# Side-chain swaps in a nanobody against a bacterial ABC transporter

The target, from a bacterial ABC transporter: MTNESHEYQVVLEFHGDDAENFDRVIALEMKLEVELLSGEVDGHDVGGGIVNIFIDTRDPKRCFEEAMQIINDMEPKPVEAGYRDFEDEDYIRLLPANDLTPFELK

The starting nanobody (both chains are numbered sequentially, not by an antibody scheme): QVQLVESGGGLVQAGGSLRLSCAASGSDISNDVMGWYRQAPGKQRELVAAINYDGRAAYADSVKGRFTLSRDNAKNTVYLQMNSLKPEDTAVYYCNVLEYWDYWGQGTQVTVSS

Structure prediction before any mutation:
């Protein structure tokens, strides 16, 4: 029997509660959309002062590392990040790296 | 040091079209991600379109379907085709390397009247 990789979702969470930060997050999304090789930007959602960028990938840790490199010299930075297998409801935290609590989609 | 010169702006009636050009000199931009930004009076500069080196492009929702970004690396130039223009598209338009904001050209004024 072979192990199969599941398709994953990476979530990058930003504060977007003022117009300047929201516009900057949209610029980050566009840069990811045109540069990312290890995943595909699926879009964003907005609510409660939060903007989430969603990325579909086969390798969420590599995808997260690539995404962070692509946006490294831009602002703002994600405040949280996580990923999940699309067959699971629970997210695994990617950012902050030392936080052992589950990531919660907001 | 790269020098970027925007051109092609002007006065146009709503529903009209303009084609903006961004010609680079002093450095080759063919491997850069290029963006078009706009700034209306009293507003922050915003990114409206971006294109990578192989022609893959993304657009802000406010311009998607109306604006088309392209590049001609042999001429060291990027273009923004703007169709179905609206008064809210009135702004100074700038191009730049997406990752760097240390230098901006003078931009090109686009004015859309009703």
């Amino acid at each position: 029997m072979t192990n199969e990789s599941h398709e994953y979702q990476v979530v990058l969470e930003f504060h977007g509660d003022d117009a300047e930060n929201f516009d900057r997050v949209i610029a980050l999304e566009m840069k990811l959309e045109v540069e990312l090789l290890s995943g595909e930007v699926d879009g964003h959602d907005v609510g409660g002062g939060i903007v989430n960028i969603f990325i579909d990938t086969r390798d969420p840790k590599r995808c997260f590392e690539e995404a962070m490199q692509i946006i490294n010299d831009m602002e703002p930075k994600p405040v949280e990040a996580g990923y999940r297998d699309f067959e699971d409801e629970d997210y695994i935290r990617l950012l902050p790296a030392n936080d052992l609590t589950p990531f919660e989609l907001k | 040091q790269v020098q970027l010169v925007e051109s092609g702006g002007g006065l146009v009636q709503a529903g009209g079209s303009l084609r903006l050009s961004c010609a680079a000199s002093g450095s080759d931009i063919s491997n850069d991600v290029m963006g078009w930004y706009r700034q209306a009076p009293g507003k922050q500069r915003e990114l409206v379109a971006a294109i990578n080196y192989d022609g893959r492009a993304a657009y802000a929702d406010s311009v998607k379907g109306r604006f088309t970004l392209s590049r001609d690396n042999a001429k060291n130039t990027v273009y923004l085709q703007m169709n179905s223009l609206k008064p809210e598209d009135t702004a100074v338009y700038y191009c730049n390397v997406l990752e760097y904001w240390d230098y901006w050209g003078q931009g090109t004024q686009v004015t859309v009247s009703s």

All structures and changes in binding described here are computer predictions, with nothing measured at the bench.

## CDR3 and CDR2 along the target helix

The first step swapped Tyr100→Ser in the binder's CDR3, and predicted binding was essentially unchanged. Neither residue made lasting contact with the target, so the aromatic ring appeared dispensable. The starting sequence remained the working design.

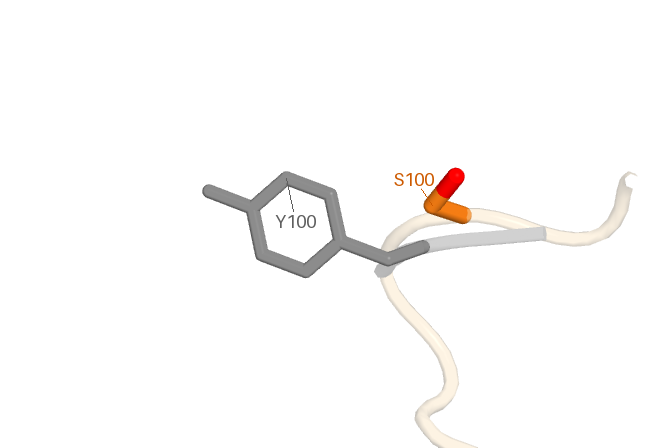
Tyr100→Ser, with the old side chain gray and the new one orange; target residues, blue in these close-ups, are too distant to appear. In every panel, a dashed line is a polar contact in that particular model; only those that persist from model to model count as bonds in the text.

Arg56→His in CDR2, together with Leu98→Gln in CDR3, came out far behind in the prediction. Arg56 had hydrogen-bonded to the backbone of target Glu33 and rested against Val34, while Leu98 lay against target Lys31. The variant could not be placed reliably. Histidine's shorter reach or glutamine's polarity might have been responsible, and both swaps were dropped.

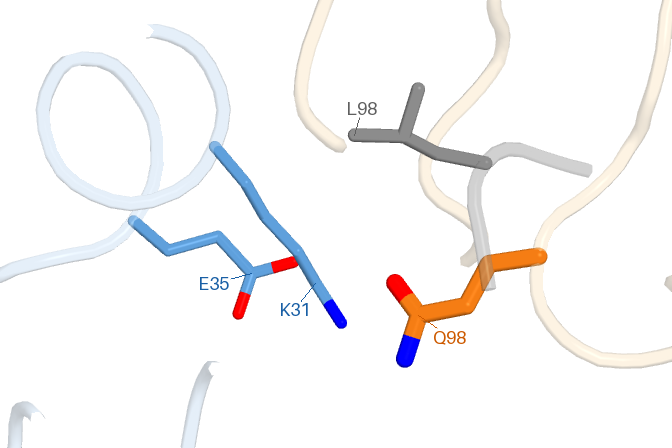
Leu98→Gln, overlaid on the earlier pose, with target Lys31 and Glu35.

Next came Asn52→Tyr in CDR2 with Glu99→Asn in CDR3, a pair predicted to diminish binding sharply. Asn52 had hydrogen-bonded to the backbone of target Val34, and Glu99 had formed a salt bridge with target Lys31, despite sitting near the like-charged Glu35. No dependable pose emerged. A bulky ring could disrupt the hydrogen bond and a neutral amide cannot form the salt bridge, so either swap was suspect.

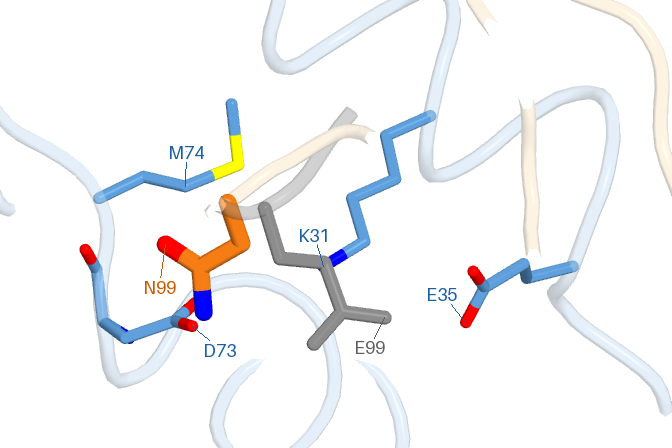
Glu99→Asn, overlaid on the earlier pose, with target Lys31, Glu35, Asp73 and Met74.

With Tyr53→Ser in CDR2 and Trp101→Phe in CDR3, the modelled interface improved greatly. Position 53 had no consistent target contact before or after. Trp101 had none either, whereas Phe101 just grazed target Ala27. The smaller ring may have fitted better beside the helix, but so faint a contact hardly explains the gain, and neither swap was tested alone. Both entered the working design.

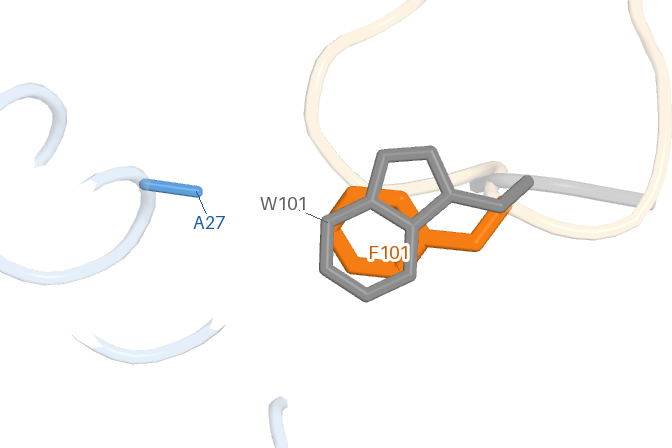
Trp101→Phe near target Ala27, with the old binder overlaid on the new pose.

Combining Ala58→Leu in CDR2 with Leu98→Tyr and Phe101→Tyr in CDR3 ranked far lower. Ala58 had nestled against target Met30 and Glu33, Leu98 against Lys31, and Phe101 lightly against Ala27. The variant's position was too uncertain to read contacts from. Every swap added bulk, so crowding was plausible, though its source could not be located.

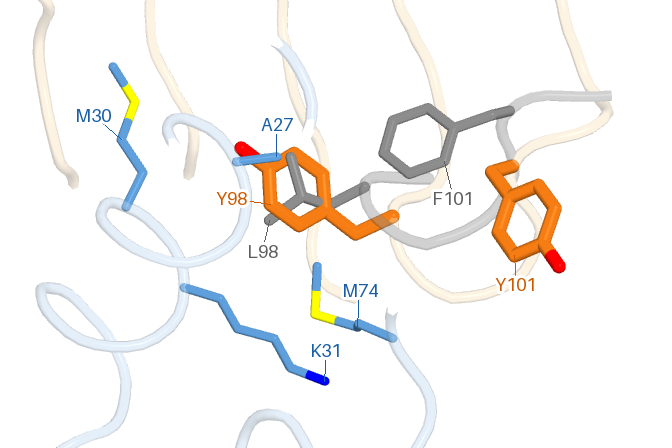
Leu98→Tyr and Phe101→Tyr, overlaid on the earlier pose, with target Ala27, Met30, Lys31 and Met74.

Ala58→Ile and Tyr59→Gly in CDR2, plus Phe101→Gly, were predicted to bind much more weakly. Ile58 kept alanine's partners and also reached target Val34, and binder Asn52 gained a hydrogen bond to target Glu35. Gly59 skimmed target Met30 as tyrosine had, but Gly101 lost touch with the target. The missing ring, or the flexibility that glycines bring, may have outweighed the added contacts.

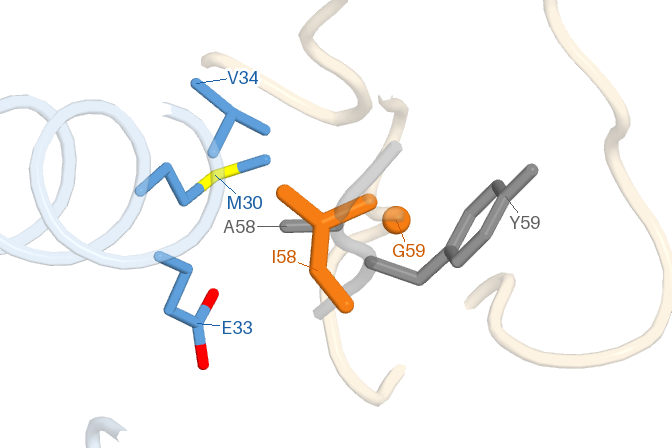
Ala58→Ile and Tyr59→Gly with target Met30, Glu33 and Val34.

Leu98→Ile, made alone, came out ahead in the prediction. Isoleucine kept the contact with target Lys31 and added Ala27. Elsewhere, binder Val33 now met target Val34, and Phe101 reached target Asp23. Isoleucine is the same size as leucine but branches closer to the backbone, so shape probably helped seat CDR3 against the helix. The working design took on Ile98.

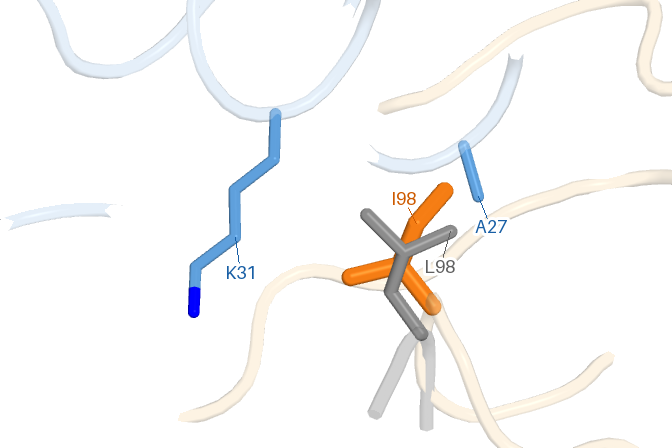
Leu98→Ile with target Ala27 and Lys31.

## CDR1 and the surface around target Met30 and Val34

The swap Asn31→Gly in the binder's CDR1 left the ranking about level. Neither residue engaged the target in a sustained way, which fits a side chain with little role in recognition. The working design kept its asparagine.

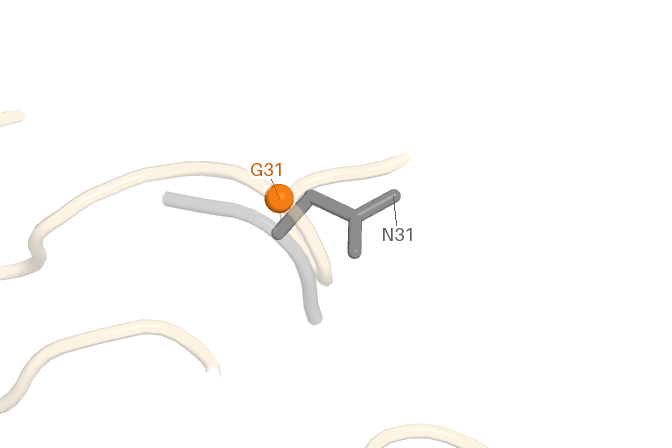
Asn31→Gly, with no target residue near enough to be drawn.

When Asn52→Tyr was paired with Ala58→Leu, the modelled interface deteriorated badly. Asn52 had been bonding to the backbone of target Val34 and touching Val34 and Glu35, while Ala58 sat against Met30 and Glu33. No trustworthy pose was found. Both swaps had appeared in earlier losing combinations, which suggested limited room on this face of CDR2 without isolating either one.

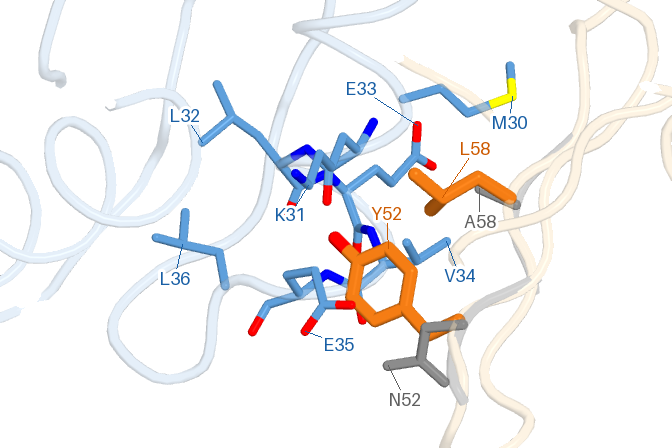
Asn52→Tyr and Ala58→Leu, overlaid on the earlier pose, with the target stretch from Met30 to Leu36.

Ala50→Trp, a lone swap in CDR2, was predicted to diminish binding greatly. Alanine had rested against target Met30. Tryptophan kept that contact, hydrogen-bonded to the Met30 backbone and reached Val34, while binder Ile98 also picked up Met30. However, binder Val33 lost target Glu35, framework Leu47 lost Ala27, and Ala58 lost Met30. The large ring probably acted as a wedge, gaining contacts at its neighbours' expense.

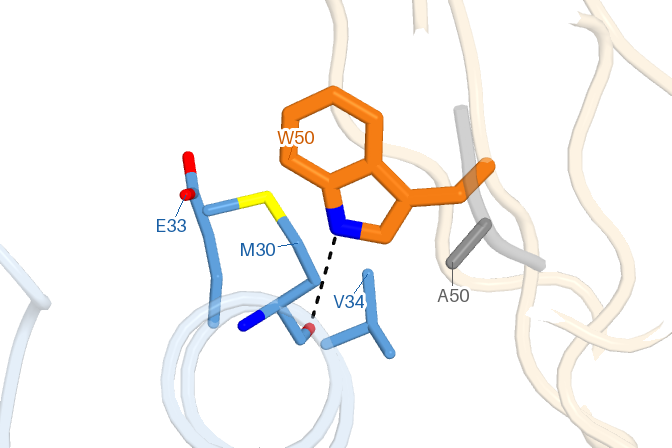
Ala50→Trp with target Met30, Glu33 and Val34.

Arg56→Pro, Tyr59→Phe and Phe101→Asn together fell far behind in the prediction. In this working design, Arg56 hydrogen-bonded to the backbone of target Val34, a residue that proline only brushed. Phe59 kept the marginal contact with target Met30. Phe101 had spread across target Asp23, Arg24 and Ala27, and asparagine held none of them. Either of the two losses could have driven the decline.

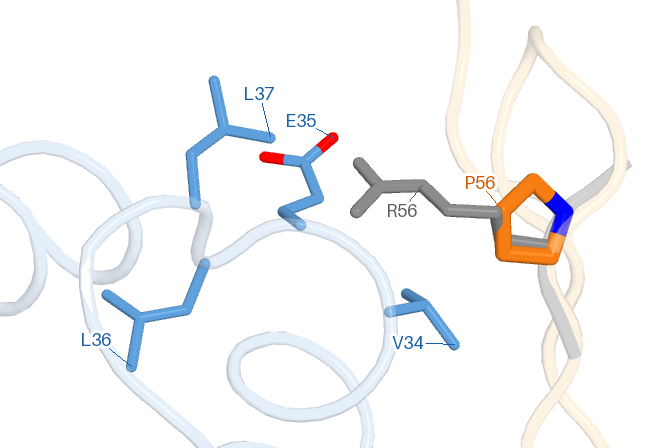
Arg56→Pro with target Val34, Glu35, Leu36 and Leu37.

## The charged edges of the interface

The variant carrying Arg56→Ser and Glu99→Asp ranked much lower. Serine gave up the backbone bond to target Val34 and made only glancing contact. Asp99 still touched target Met74, but lost the salt bridge to Lys31 and sat near the negatively charged Asp73. Binder Val33, Ile98 and Phe101 also lost target Lys31, Ala27 and Asp23, respectively. Aspartate is one carbon shorter than glutamate, so reach seemed to matter as well as charge, although the serine may share the blame.

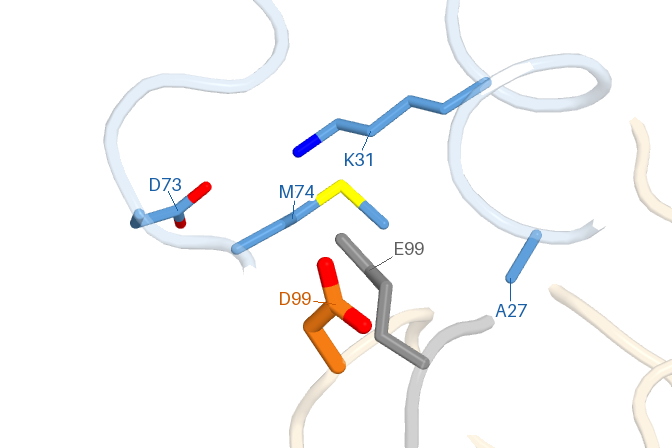
Glu99→Asp with target Ala27, Lys31, Asp73 and Met74.

On its own, Ala58→Asp was predicted to bind more weakly. Aspartate lost alanine's contact with target Met30 and placed a negative charge against target Glu33. Binder Arg56 gained a hydrogen bond to the Glu33 backbone, but that apparently did not offset the repulsion and the lost nonpolar contact.

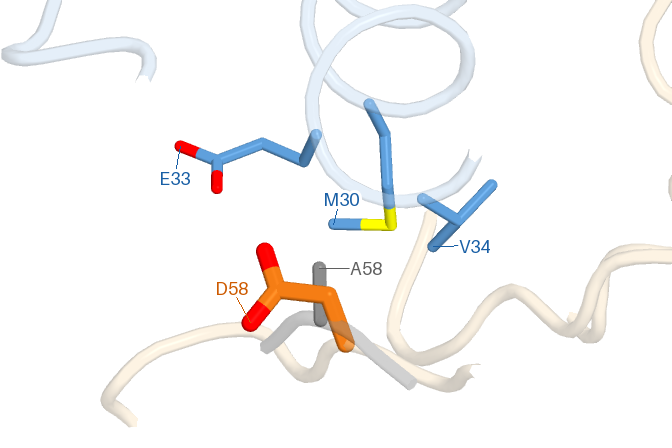
Ala58→Asp with target Met30, Glu33 and Val34.

Arg56→Tyr made no appreciable difference to predicted binding. The hydrogen bond to the backbone of target Val34 gave way to a ring lying against that residue. This suggested that a positive charge was not essential here, provided the side chain engaged the target in some other way. Arg56 stayed in the working design.

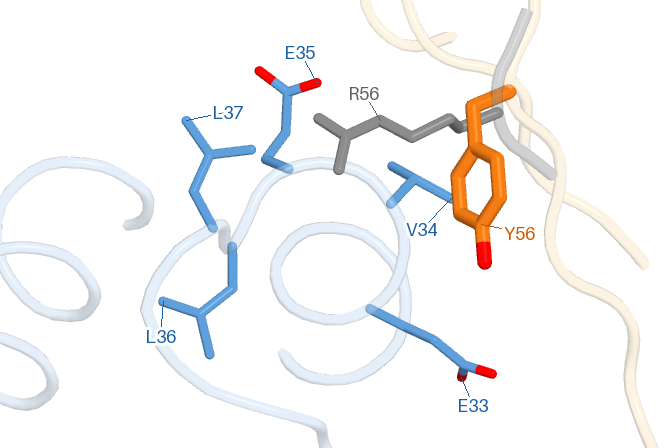
Arg56→Tyr with the target stretch from Glu33 to Leu37.

## The binder's loops and the target surface near Ala27

A step combining Asn31→Gly and Met34→Ile in CDR1 with Tyr100→Asn in CDR3 was predicted to boost binding. None of these binder positions had persistent target contact before or after, so direct contacts do not explain the result. An indirect effect on loop shape is possible. Asn31→Gly had been neutral alone, but the other swaps were never isolated. All three were carried into the working design.

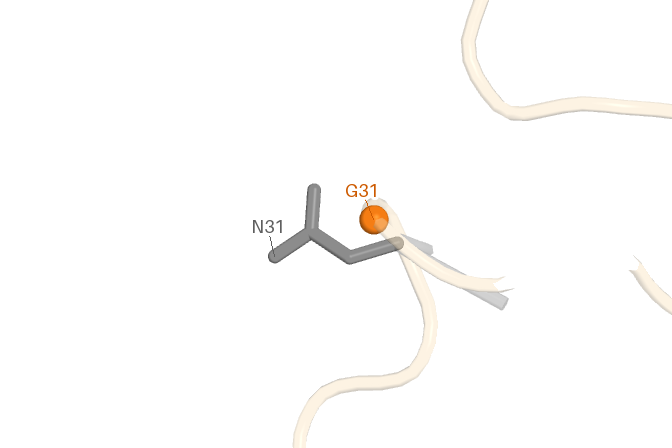
Asn31→Gly, with no target residue within drawing distance.

The modelled interface deteriorated severely with Arg56→Gly, Tyr59→Gln and Phe101→Leu. By now Arg56 was hydrogen-bonding to the backbone of target Glu33, Val34 and Leu36, whereas glycine only skimmed Val34. Gln59 stayed at the fringe of target Met30, and Leu101 let go of Asp23, Arg24 and Ala27. Binder Glu99 gained close contact with target Lys31, but Val33 and Asn52 lost Glu35, and Leu47 lost Ala27. Weakening both ends of the interface probably loosened its middle.

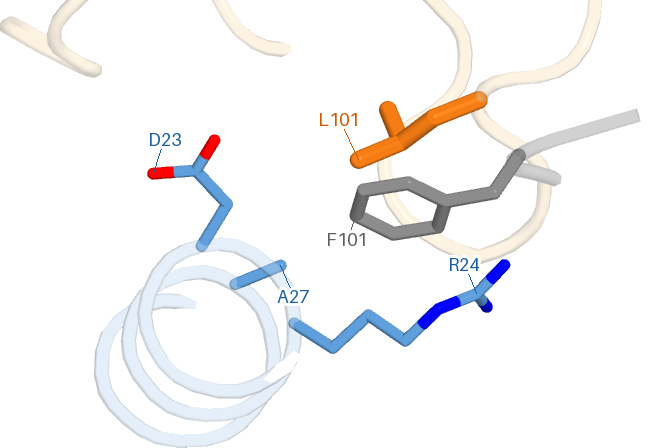
Phe101→Leu with target Asp23, Arg24 and Ala27.

Ile98→Leu with Phe101→Leu came out well behind in the prediction, a large drop. Leu98 kept target Ala27 and Lys31 and added Met30, and binder Glu99 drew against Lys31. Leu101, however, lost target Arg24 and only grazed Asp23 and Ala27. Leucine seemed a poor substitute for the broad, flat ring, though undoing the earlier gain at position 98 may also have contributed.

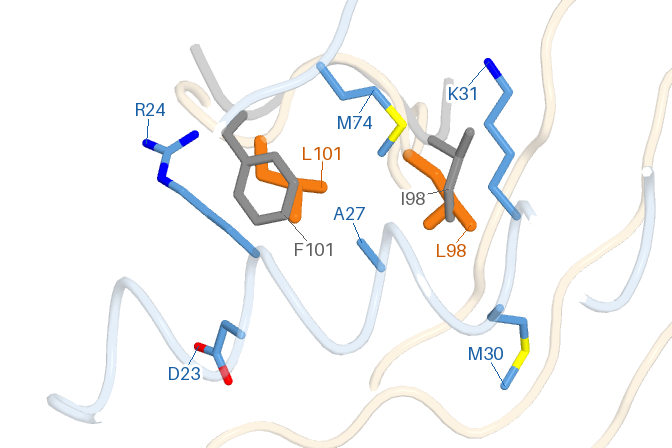
Ile98→Leu and Phe101→Leu with target Asp23, Arg24, Ala27, Met30, Lys31 and Met74.

## The whole interface

The best design overall carried Asn31→Gly, Met34→Ile, Tyr53→Ser, Leu98→Ile, Tyr100→Asn and Trp101→Phe. It ranked far higher than the start, and its interface was modelled with confidence.

Its sequence: QVQLVESGGGLVQAGGSLRLSCAASGSDISGDVIGWYRQAPGKQRELVAAINSDGRAAYADSVKGRFTLSRDNAKNTVYLQMNSLKPEDTAVYYCNVIENFDYWGQGTQVTVSS

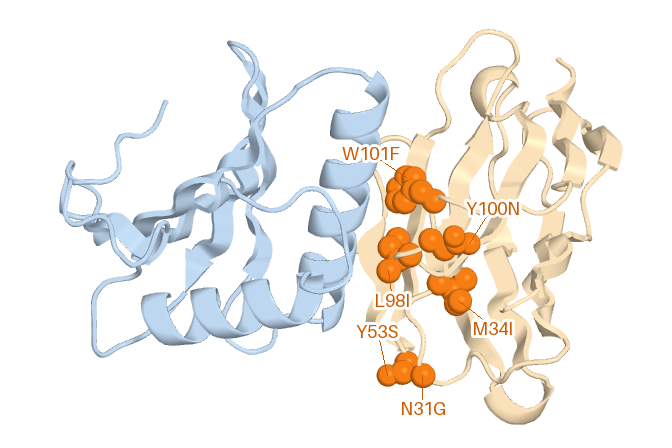
The final complex, with the target pale blue, the binder pale orange and the side chains that differ from the start as orange spheres.

The predictions favor close-fitting, nonpolar side chains along the target helix. Binder Phe101 covered target Asp23, Arg24 and Ala27, and every variant that replaced it ranked far lower, though always alongside other swaps. At position 98, facing target Ala27 and Lys31, isoleucine was preferred to leucine. Framework Leu47 lay against target Ile26, Ala27 and Met30, and binder Val33 against Lys31, Val34 and Glu35, though neither was varied. Small side chains were favored at binder positions 50 and 58, beside target Met30.

For the polar contacts, the predictions favor keeping Asn52 for its bond to the backbone of target Val34, and Glu99 for its reach to target Lys31, although neither was swapped alone. Binder position 56 accepted arginine for backbone hydrogen bonds or tyrosine for surface contact.

The modelled outcomes argue against a bulky ring at binder position 50 and a negative charge at 58, and more tentatively against short side chains at 56 and 99. They also caution against judging a swap by its new contacts alone, since what its neighbours lose may matter more.